Reshaping a minibinder against a cyclodeaminase/cyclohydrolase domain

The starting design is a 66-residue minibinder that lays its second and third helices against a cyclodeaminase/cyclohydrolase domain-containing protein from Candidatus Woesebacteria. All structures and outcomes here come from computation, and none is confirmed by experiment.

Starting binder: NALKDFVRAMFDQHIGRWQQIKLLVMLDDLSNDAEGGDEDLADEAEEAIDFALELMEERANEDDDQ

Target, possibly one domain of the protein: MIKKQKISKYLKDLSSSKPTPGGGSAAALVGAIGASLVEMVANLTLDKKGYEKSAKDIKKIKKIATESKNKLISLADKDAKAFEDVIKVFRLPKGNKRDIAIQQALKKATRIPLETALSSYEVLRLAREITHIGNKNAKSDAKSALHFAKASISSALENVEINLNLIKDNNWKTKIKKEVDKINL

Here is the predicted structure of the unmutated complex.
Amino acid sequence: MIKKQKISKYLKDLSSSKPTPGGGSAAALVGAIGASLVEMVANLTLDKKGYEKSAKDIKKIKKIATESKNKLISLADKDAKAFEDVIKVFRLPKGNKRDIAIQQALKKATRIPLETALSSYEVLRLAREITHIGNKNAKSDAKSALHFAKASISSALENVEINLNLIKDNNWKTKIKKEVDKINL
Amino acid sequence: NALKDFVRAMFDQHIGRWQQIKLLVMLDDLSNDAEGGDEDLADEAEEAIDFALELMEERANEDDDQ
């Protein structure tokens, strides 16, 4: 499980020729780093005198950032699993069951990076808000969270696009593209 | 068979993991399109799928290149 690995072990595997982990898991972890920086700024704001009027909003931002962080960590593992599940279905005997399984596995492999992008989009909104209302002495960390959230979104959407090209269900593809269109960087 | 030769040539180009998946999808489509007409081609496409999966498994298990 990626979430239990040392950073050095993960980066070694990511840089290798092995099929997993890949860019989708990396996008999820970058988003989790962004969420963690939002949490840091929220803590530094709540601990500092002079921000009592914003404390309720900062606590709400912190809660959502914590939830987004945990989801993005889980999505890193789900991304690697989804790729492996695609490989597995090609080992099924030739027939209609395999063809259905291939398209279902590809849809799942598309949904995981889409969830990464949507979760990181939430982090981006939180980072923008806390840049304005948060502790001014932590503004560079809030801006870093903003940049990491954008990088996570852009990287995850590359994986969505690659997988969409393999999907045969045009109605489903249209629905995914509409979800992607909701993301405004 | 010629499809296995093509698979080997693609893997010798060190194609990325999603391009490997695209190759498998293309072979599956070819197998389905040939079924009921050119059964030798359908069988060759299935053999090429199995060969590609074999090459992918070899890459996943390589520890000496780390």

Binder W18, I21 and L24 on helix 2, with L53 and M56 on helix 3, cover a hydrophobic surface around target F83, I87 and F90. At one end, binder R17 forms a salt bridge with target D79 and a hydrogen bond to the backbone of target P19. At the other, acidic binder residues meet target K94, R98 and K168. Each mutant is built on the running best and compared with it.

What happens with R17E and L24Q on helix 2, plus E35M in a loop?

Result: The mutant is predicted to destabilize the complex severely, and it cannot be placed reliably. Glutamate would face acidic target D79 and glutamine would put a polar group against target F90, but these explanations are only inferences.

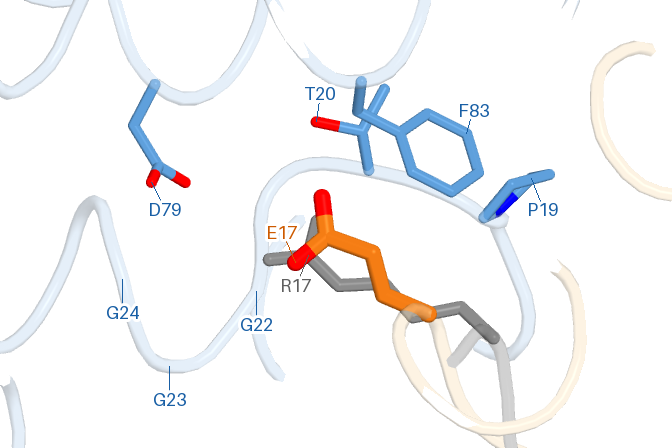
R17E near target P19, D79 and F83, with the old side chain gray, the new one orange and target residues blue. Here and below, any dashes link polar atoms that lie close in one sampled model; the text goes by what most predictions agree on, which may be fewer bonds.

What if L24F enlarges one side chain while L53A shrinks another?

Result: This pair underperforms in silico. Binder F24 reaches target I87 as well as F90, while A53 keeps target R91 but loses F90. Binder I21 also loses target I87, so the ring may displace existing packing.

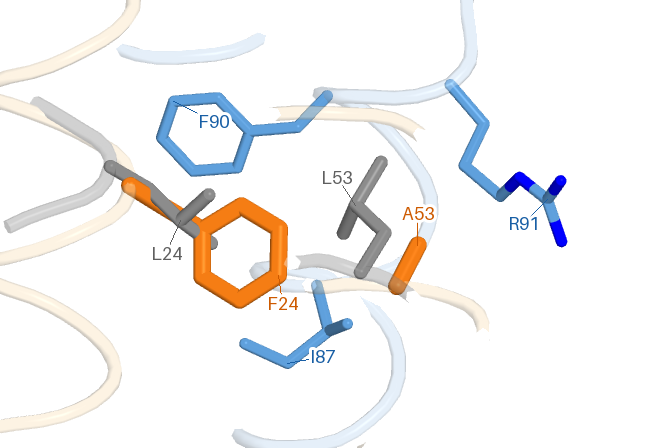
L24F and L53A beside target I87, F90 and R91.

How do Q20A and K22G, both on helix 2, fare?

Result: They are predicted to improve binding, and both enter the running best. Position 20 has no lasting target contact in either form, and glycine only grazes target L166, where lysine had rested. Binder M56 gains target P19 and F83, suggesting that the binder settles differently.

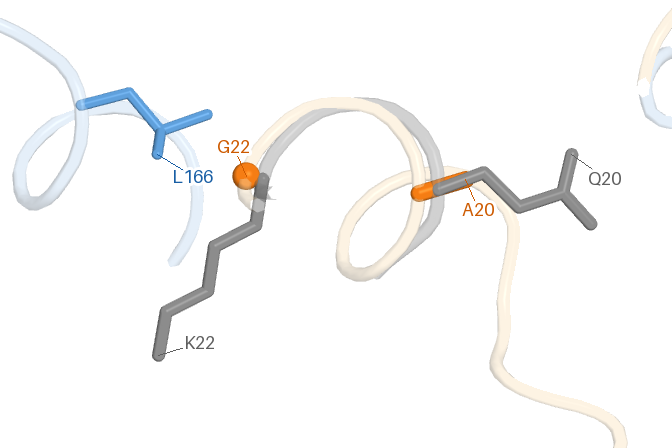
K22G and Q20A, shown with target L166.

What follows from D29P on helix 2, with E46L and M56E on helix 3?

Result: A far weaker binder is expected, with no dependable placement. The changes remove the acids paired with target K168 and R98, and put a charge where methionine met target P19, F83 and I87. Proline may also disturb the helix.

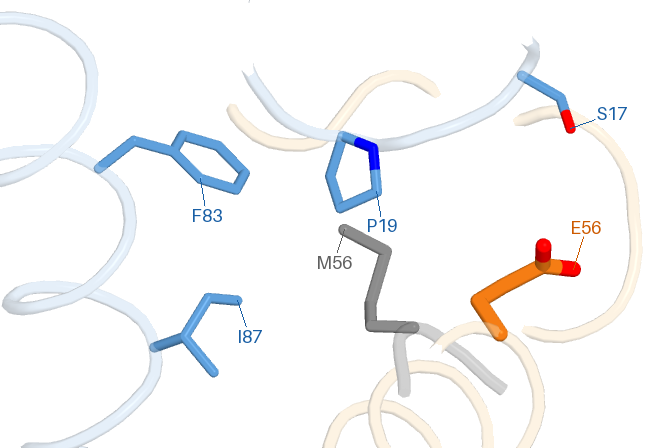
M56E laid onto the earlier design's pose, near target S17, P19, F83 and I87.

What about D28E on helix 2, I49E on helix 3 and D65H in the tail?

Result: The combination is predicted to be strongly deleterious. Binder E28 keeps its salt bridge to target R98 and E49 gains one, but binder E46 loses its own, perhaps because the acids compete. H65 gives up a salt bridge to target K12.

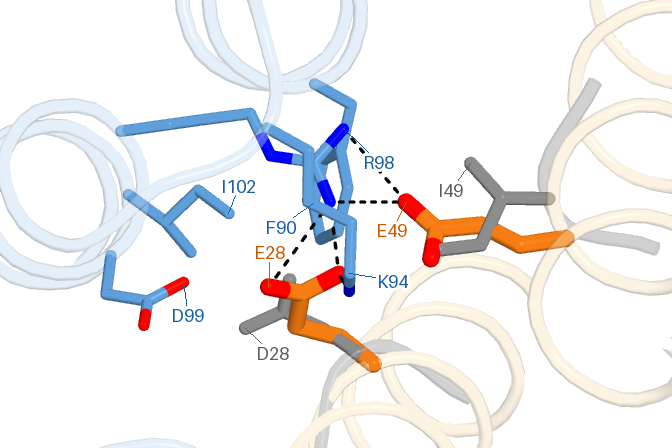
D28E and I49E among target F90, K94, R98 and D99.

How does helix 2 respond to R17F, L24I and N32H?

Result: These changes are predicted to impair binding greatly. Phenylalanine lies against target K18, P19 and F83 without arginine's polar bonds. I24 and H32 keep their target partners, F90 and D99, while binder W18 loses target I162. No single cause stands out.

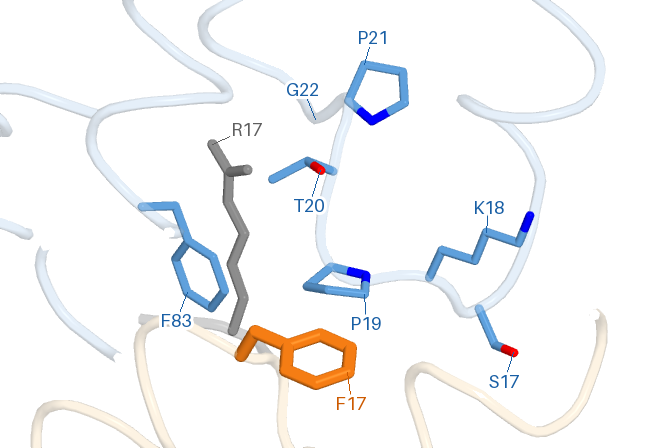
R17F beside target K18, P19 and F83.

What do W18F and D28E do alongside R59Q on helix 3?

Result: The mutant underperforms by a wide margin in silico. Tryptophan spans target F83, A109, I162, N163 and L166, whereas phenylalanine reaches only N159 and I162, plausibly leaving the site underfilled. E28 adds contact with target I102, and position 59 stays peripheral.

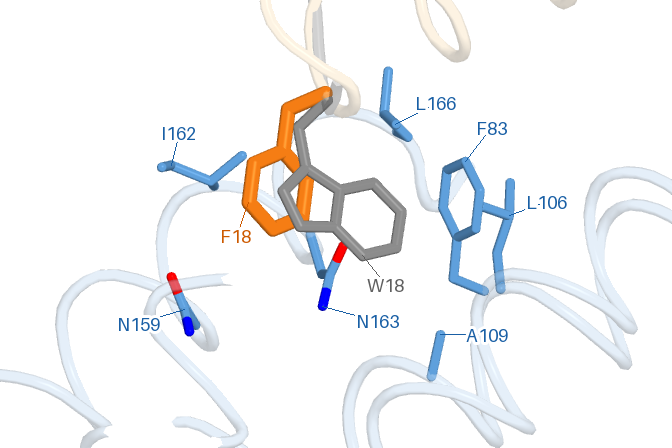
W18F among target F83, A109, N159, I162, N163 and L166.

Where do G22R and D29Y, both on helix 2, lead?

Result: They are predicted to destabilize the complex markedly. Arginine rests on target L166, but binder I21 loses that same partner. Tyrosine gives up the salt bridge to target K168 and finds no lasting replacement, which may add to the cost.

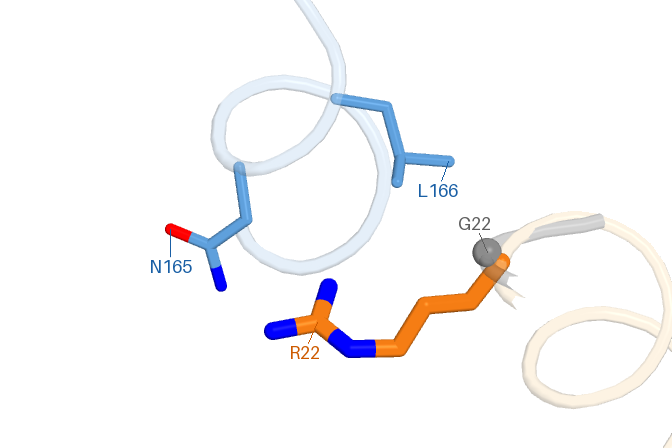
Binder G22R beside target N165 and L166.

What should we expect from R17L, L53F and the tail change D64E?

Result: This is expected to be a much weaker binder. Leucine stays against target P19 and F83 without the polar bonds, F53 adds target I87, and position 64 remains marginal. Binder M56 loses target P19 and F83, possibly shifted by the nearby ring.

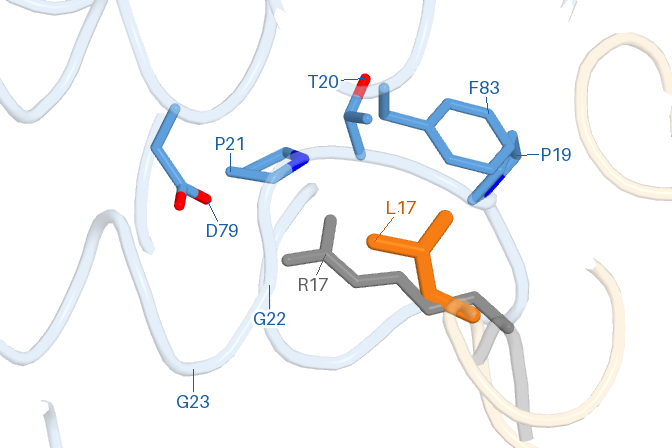
R17L near target P19, D79 and F83.

And if R17P puts proline into helix 2, together with D28A and D65N?

Result: The set is predicted to be neutral, so the running best stands. Proline keeps contact with target P19 and F83. Salt bridges to target D79, R98 and K12 vanish, perhaps offset by relief of repulsion from target D99 and a new bridge between binder D43 and target K94.

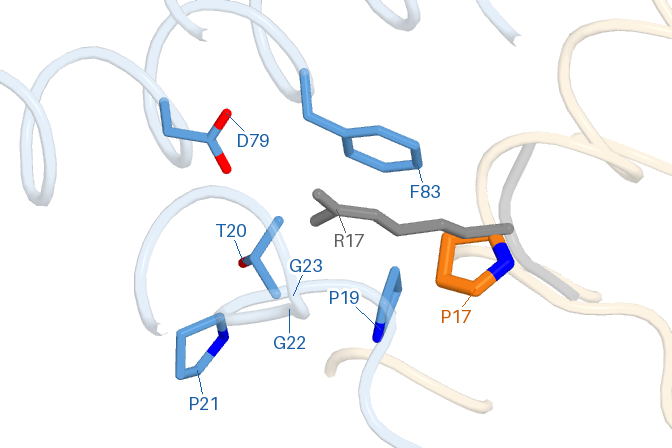
R17P near target P19, G22, D79 and F83.

How do R17Y and G22R on helix 2 combine with E57K on helix 3?

Result: Together they are predicted to impair binding. Tyrosine gives up arginine's bonds to target P19 and D79, but it hydrogen-bonds to the backbone of target S17 and spreads along that loop. Binder R22 again meets target L166 while binder I21 loses it, suggesting that the two compete. The charge reversal at position 57 removes a salt bridge to target R91.

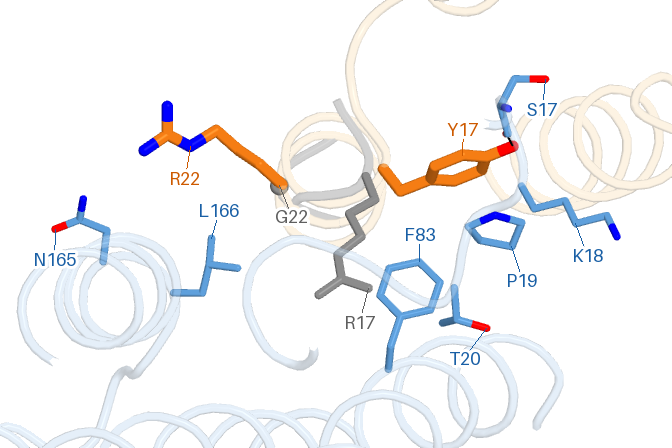
R17Y and G22R, shown with target S17, K18, P19, F83 and L166.

What comes of I21V and D28V on helix 2, with D63G in the tail?

Result: The mutant outperforms in silico and becomes the running best, carrying all three changes forward. V21 trades target I87 for F90 while keeping F83, V86 and L166. At position 28, aspartate sat between an attraction to target R98 and a repulsion from target D99, whereas valine makes nonpolar contact with target F90 and I102. Binder V25 also gains F90, and G63 makes no lasting contact. Fuller coverage of that target ring is a plausible reason, though no change is isolated.

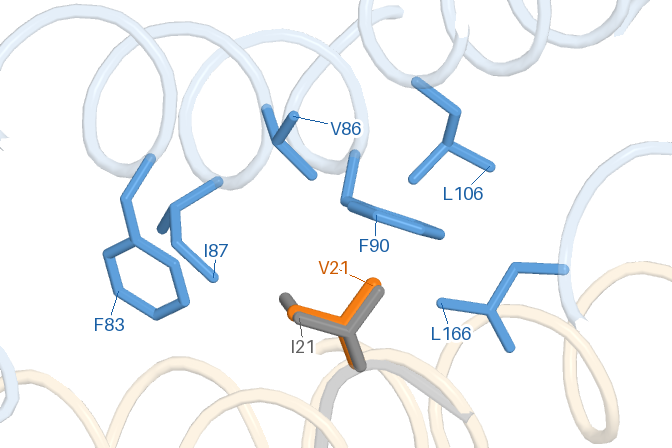
I21V among target F83, V86, I87, F90 and L166.

What if V21I restores the isoleucine while L53E places an acid on helix 3?

Result: A weaker binder is expected. Binder I21 regains target I87 and keeps its other partners. E53 forms a salt bridge with target R91 and touches target I87, but it leaves F90, and binder W18 loses target A109. The new charge pair may not repay the loss of leucine against the aromatic ring, although either change could be responsible.

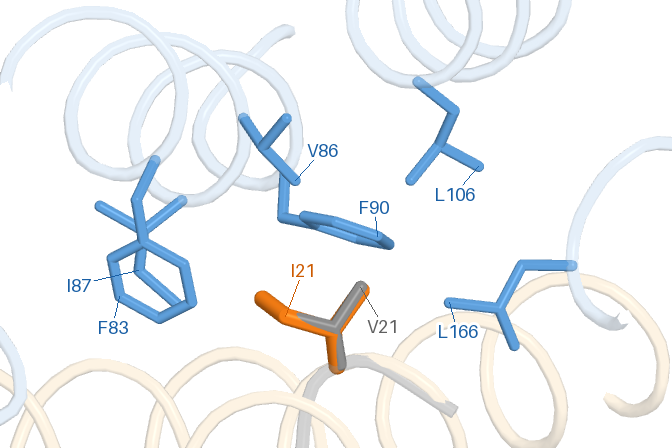
V21I among target F83, V86, I87, F90 and L166.

What is the effect of L24W and S31A on helix 2, with E62W in the tail?

Result: The trio is predicted to be severely deleterious. Binder W24 extends from target F90 to I87, while binder M56 loses target F83. A31 cannot keep serine's hydrogen bond to target K94, and W62 only brushes target S17, to which glutamate was hydrogen-bonded. Crowding in the middle and lost polar bonds at the edges could both contribute.

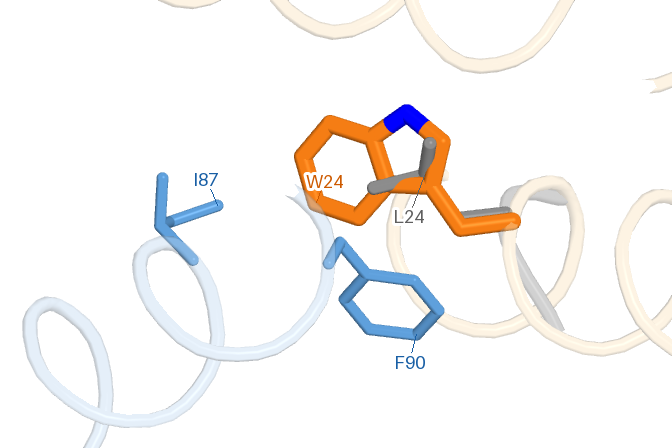
L24W beside target I87 and F90.

How do two threonines fare, D29T on helix 2 and R59T on helix 3?

Result: They underperform in silico. T59 settles against target S17, which arginine only skimmed, but T29 cannot form a salt bridge with target K168. Binder S31 and E35 also lose their polar bonds to target K94, so a looser hold on this basic edge is a likely explanation.

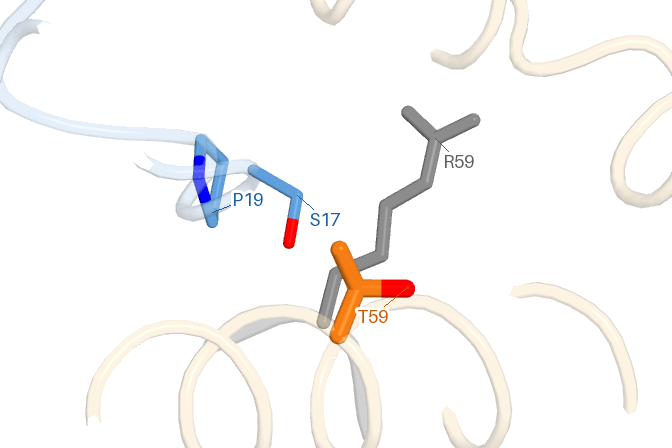
R59T near target S17 and P19.

What happens when R17P is paired with the loop change E35D?

Result: The pair is predicted to leave binding about the same, and neither change is kept. Binder D35 holds the contact and salt bridge that glutamate made with target K94. Proline again lies against target P19 and F83 without arginine's polar bonds, and binder R59 gains target P19. Those bonds therefore appear dispensable, at least when proline is the replacement.

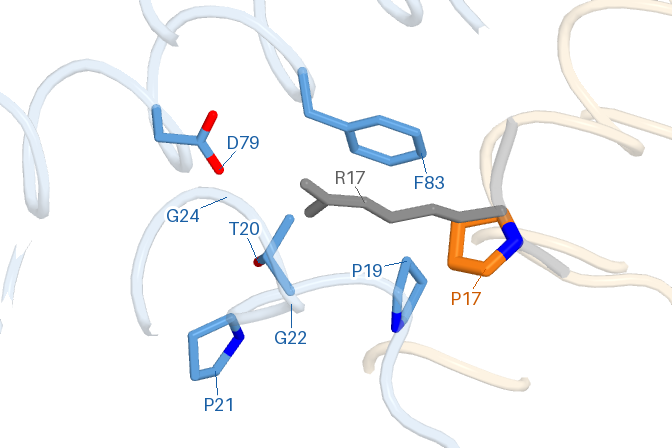
R17P beside target P19, G22, D79 and F83.

And what of R17K together with L24W, both on helix 2?

Result: This mutant is predicted to destabilize the complex. Lysine keeps the hydrogen bond to the backbone of target P19 and the contact with target F83, but not the salt bridge to target D79. Binder W24 again covers target I87 and F90, and binder L53 gains I87. Since proline gives up the same salt bridge without evident cost, the bulk at position 24 is the likelier cause, though it is not tested alone.

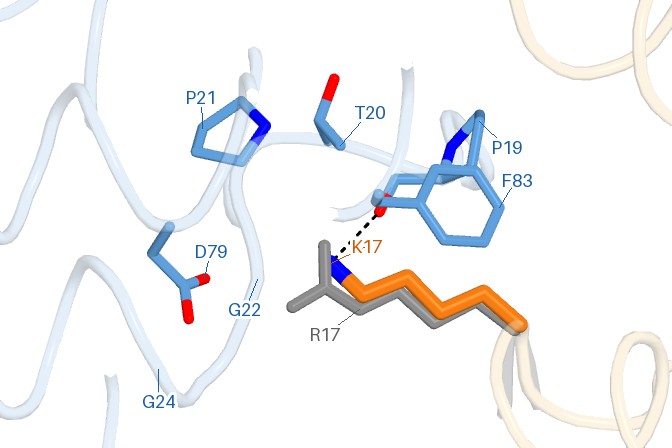
R17K near target P19, D79 and F83.

The best design overall carries Q20A, K22G, I21V, D28V and D63G. It is expected to be a far stronger binder than the starting design, and its interface is modelled with confidence.

Final binder: NALKDFVRAMFDQHIGRWQAVGLLVMLVDLSNDAEGGDEDLADEAEEAIDFALELMEERANEGDDQ

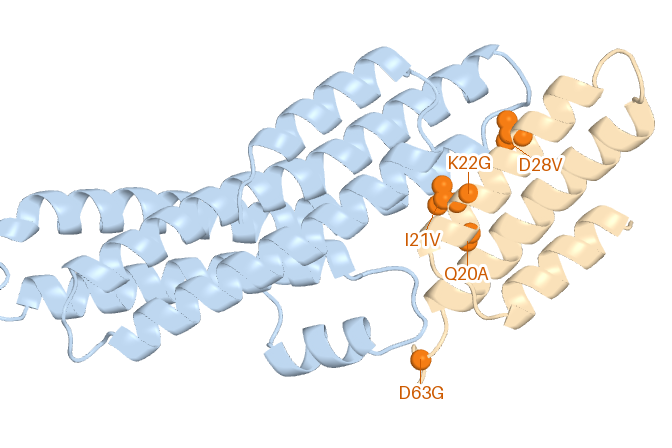
The whole final complex, with the target pale blue, the binder pale orange and the side chains that differ from the start as orange spheres.

What, then, does this target want from a binder? The predictions favor a closely fitted nonpolar face over target F83, V86, F90 and L166. That means tryptophan at binder position 18, compact valines at 21, 25 and 28, leucines at 24 and 53, and methionine at 56 reaching target P19 and F83. Small residues at binder positions 20 and 22 suit this arrangement. At position 17, arginine serves and proline is tolerated, while every mutant with another residue there falls behind, for reasons the contacts do not settle.

Around that face, the predictions favor acids opposite the target's basic residues: binder D29 with target K168, E35 with target K94, E46 with target R98 and E57 with target R91. Binder S31, N32 and E62 add hydrogen bonds at the edges. The computed outcomes argue against aromatic rings at binder positions 24 and 53, a smaller ring at 18, arginine at 22, acids at 49, 53 or 56, and loss of the acid at 29. Because every mutant combines several changes, each of these preferences is inferred from the pattern across mutants.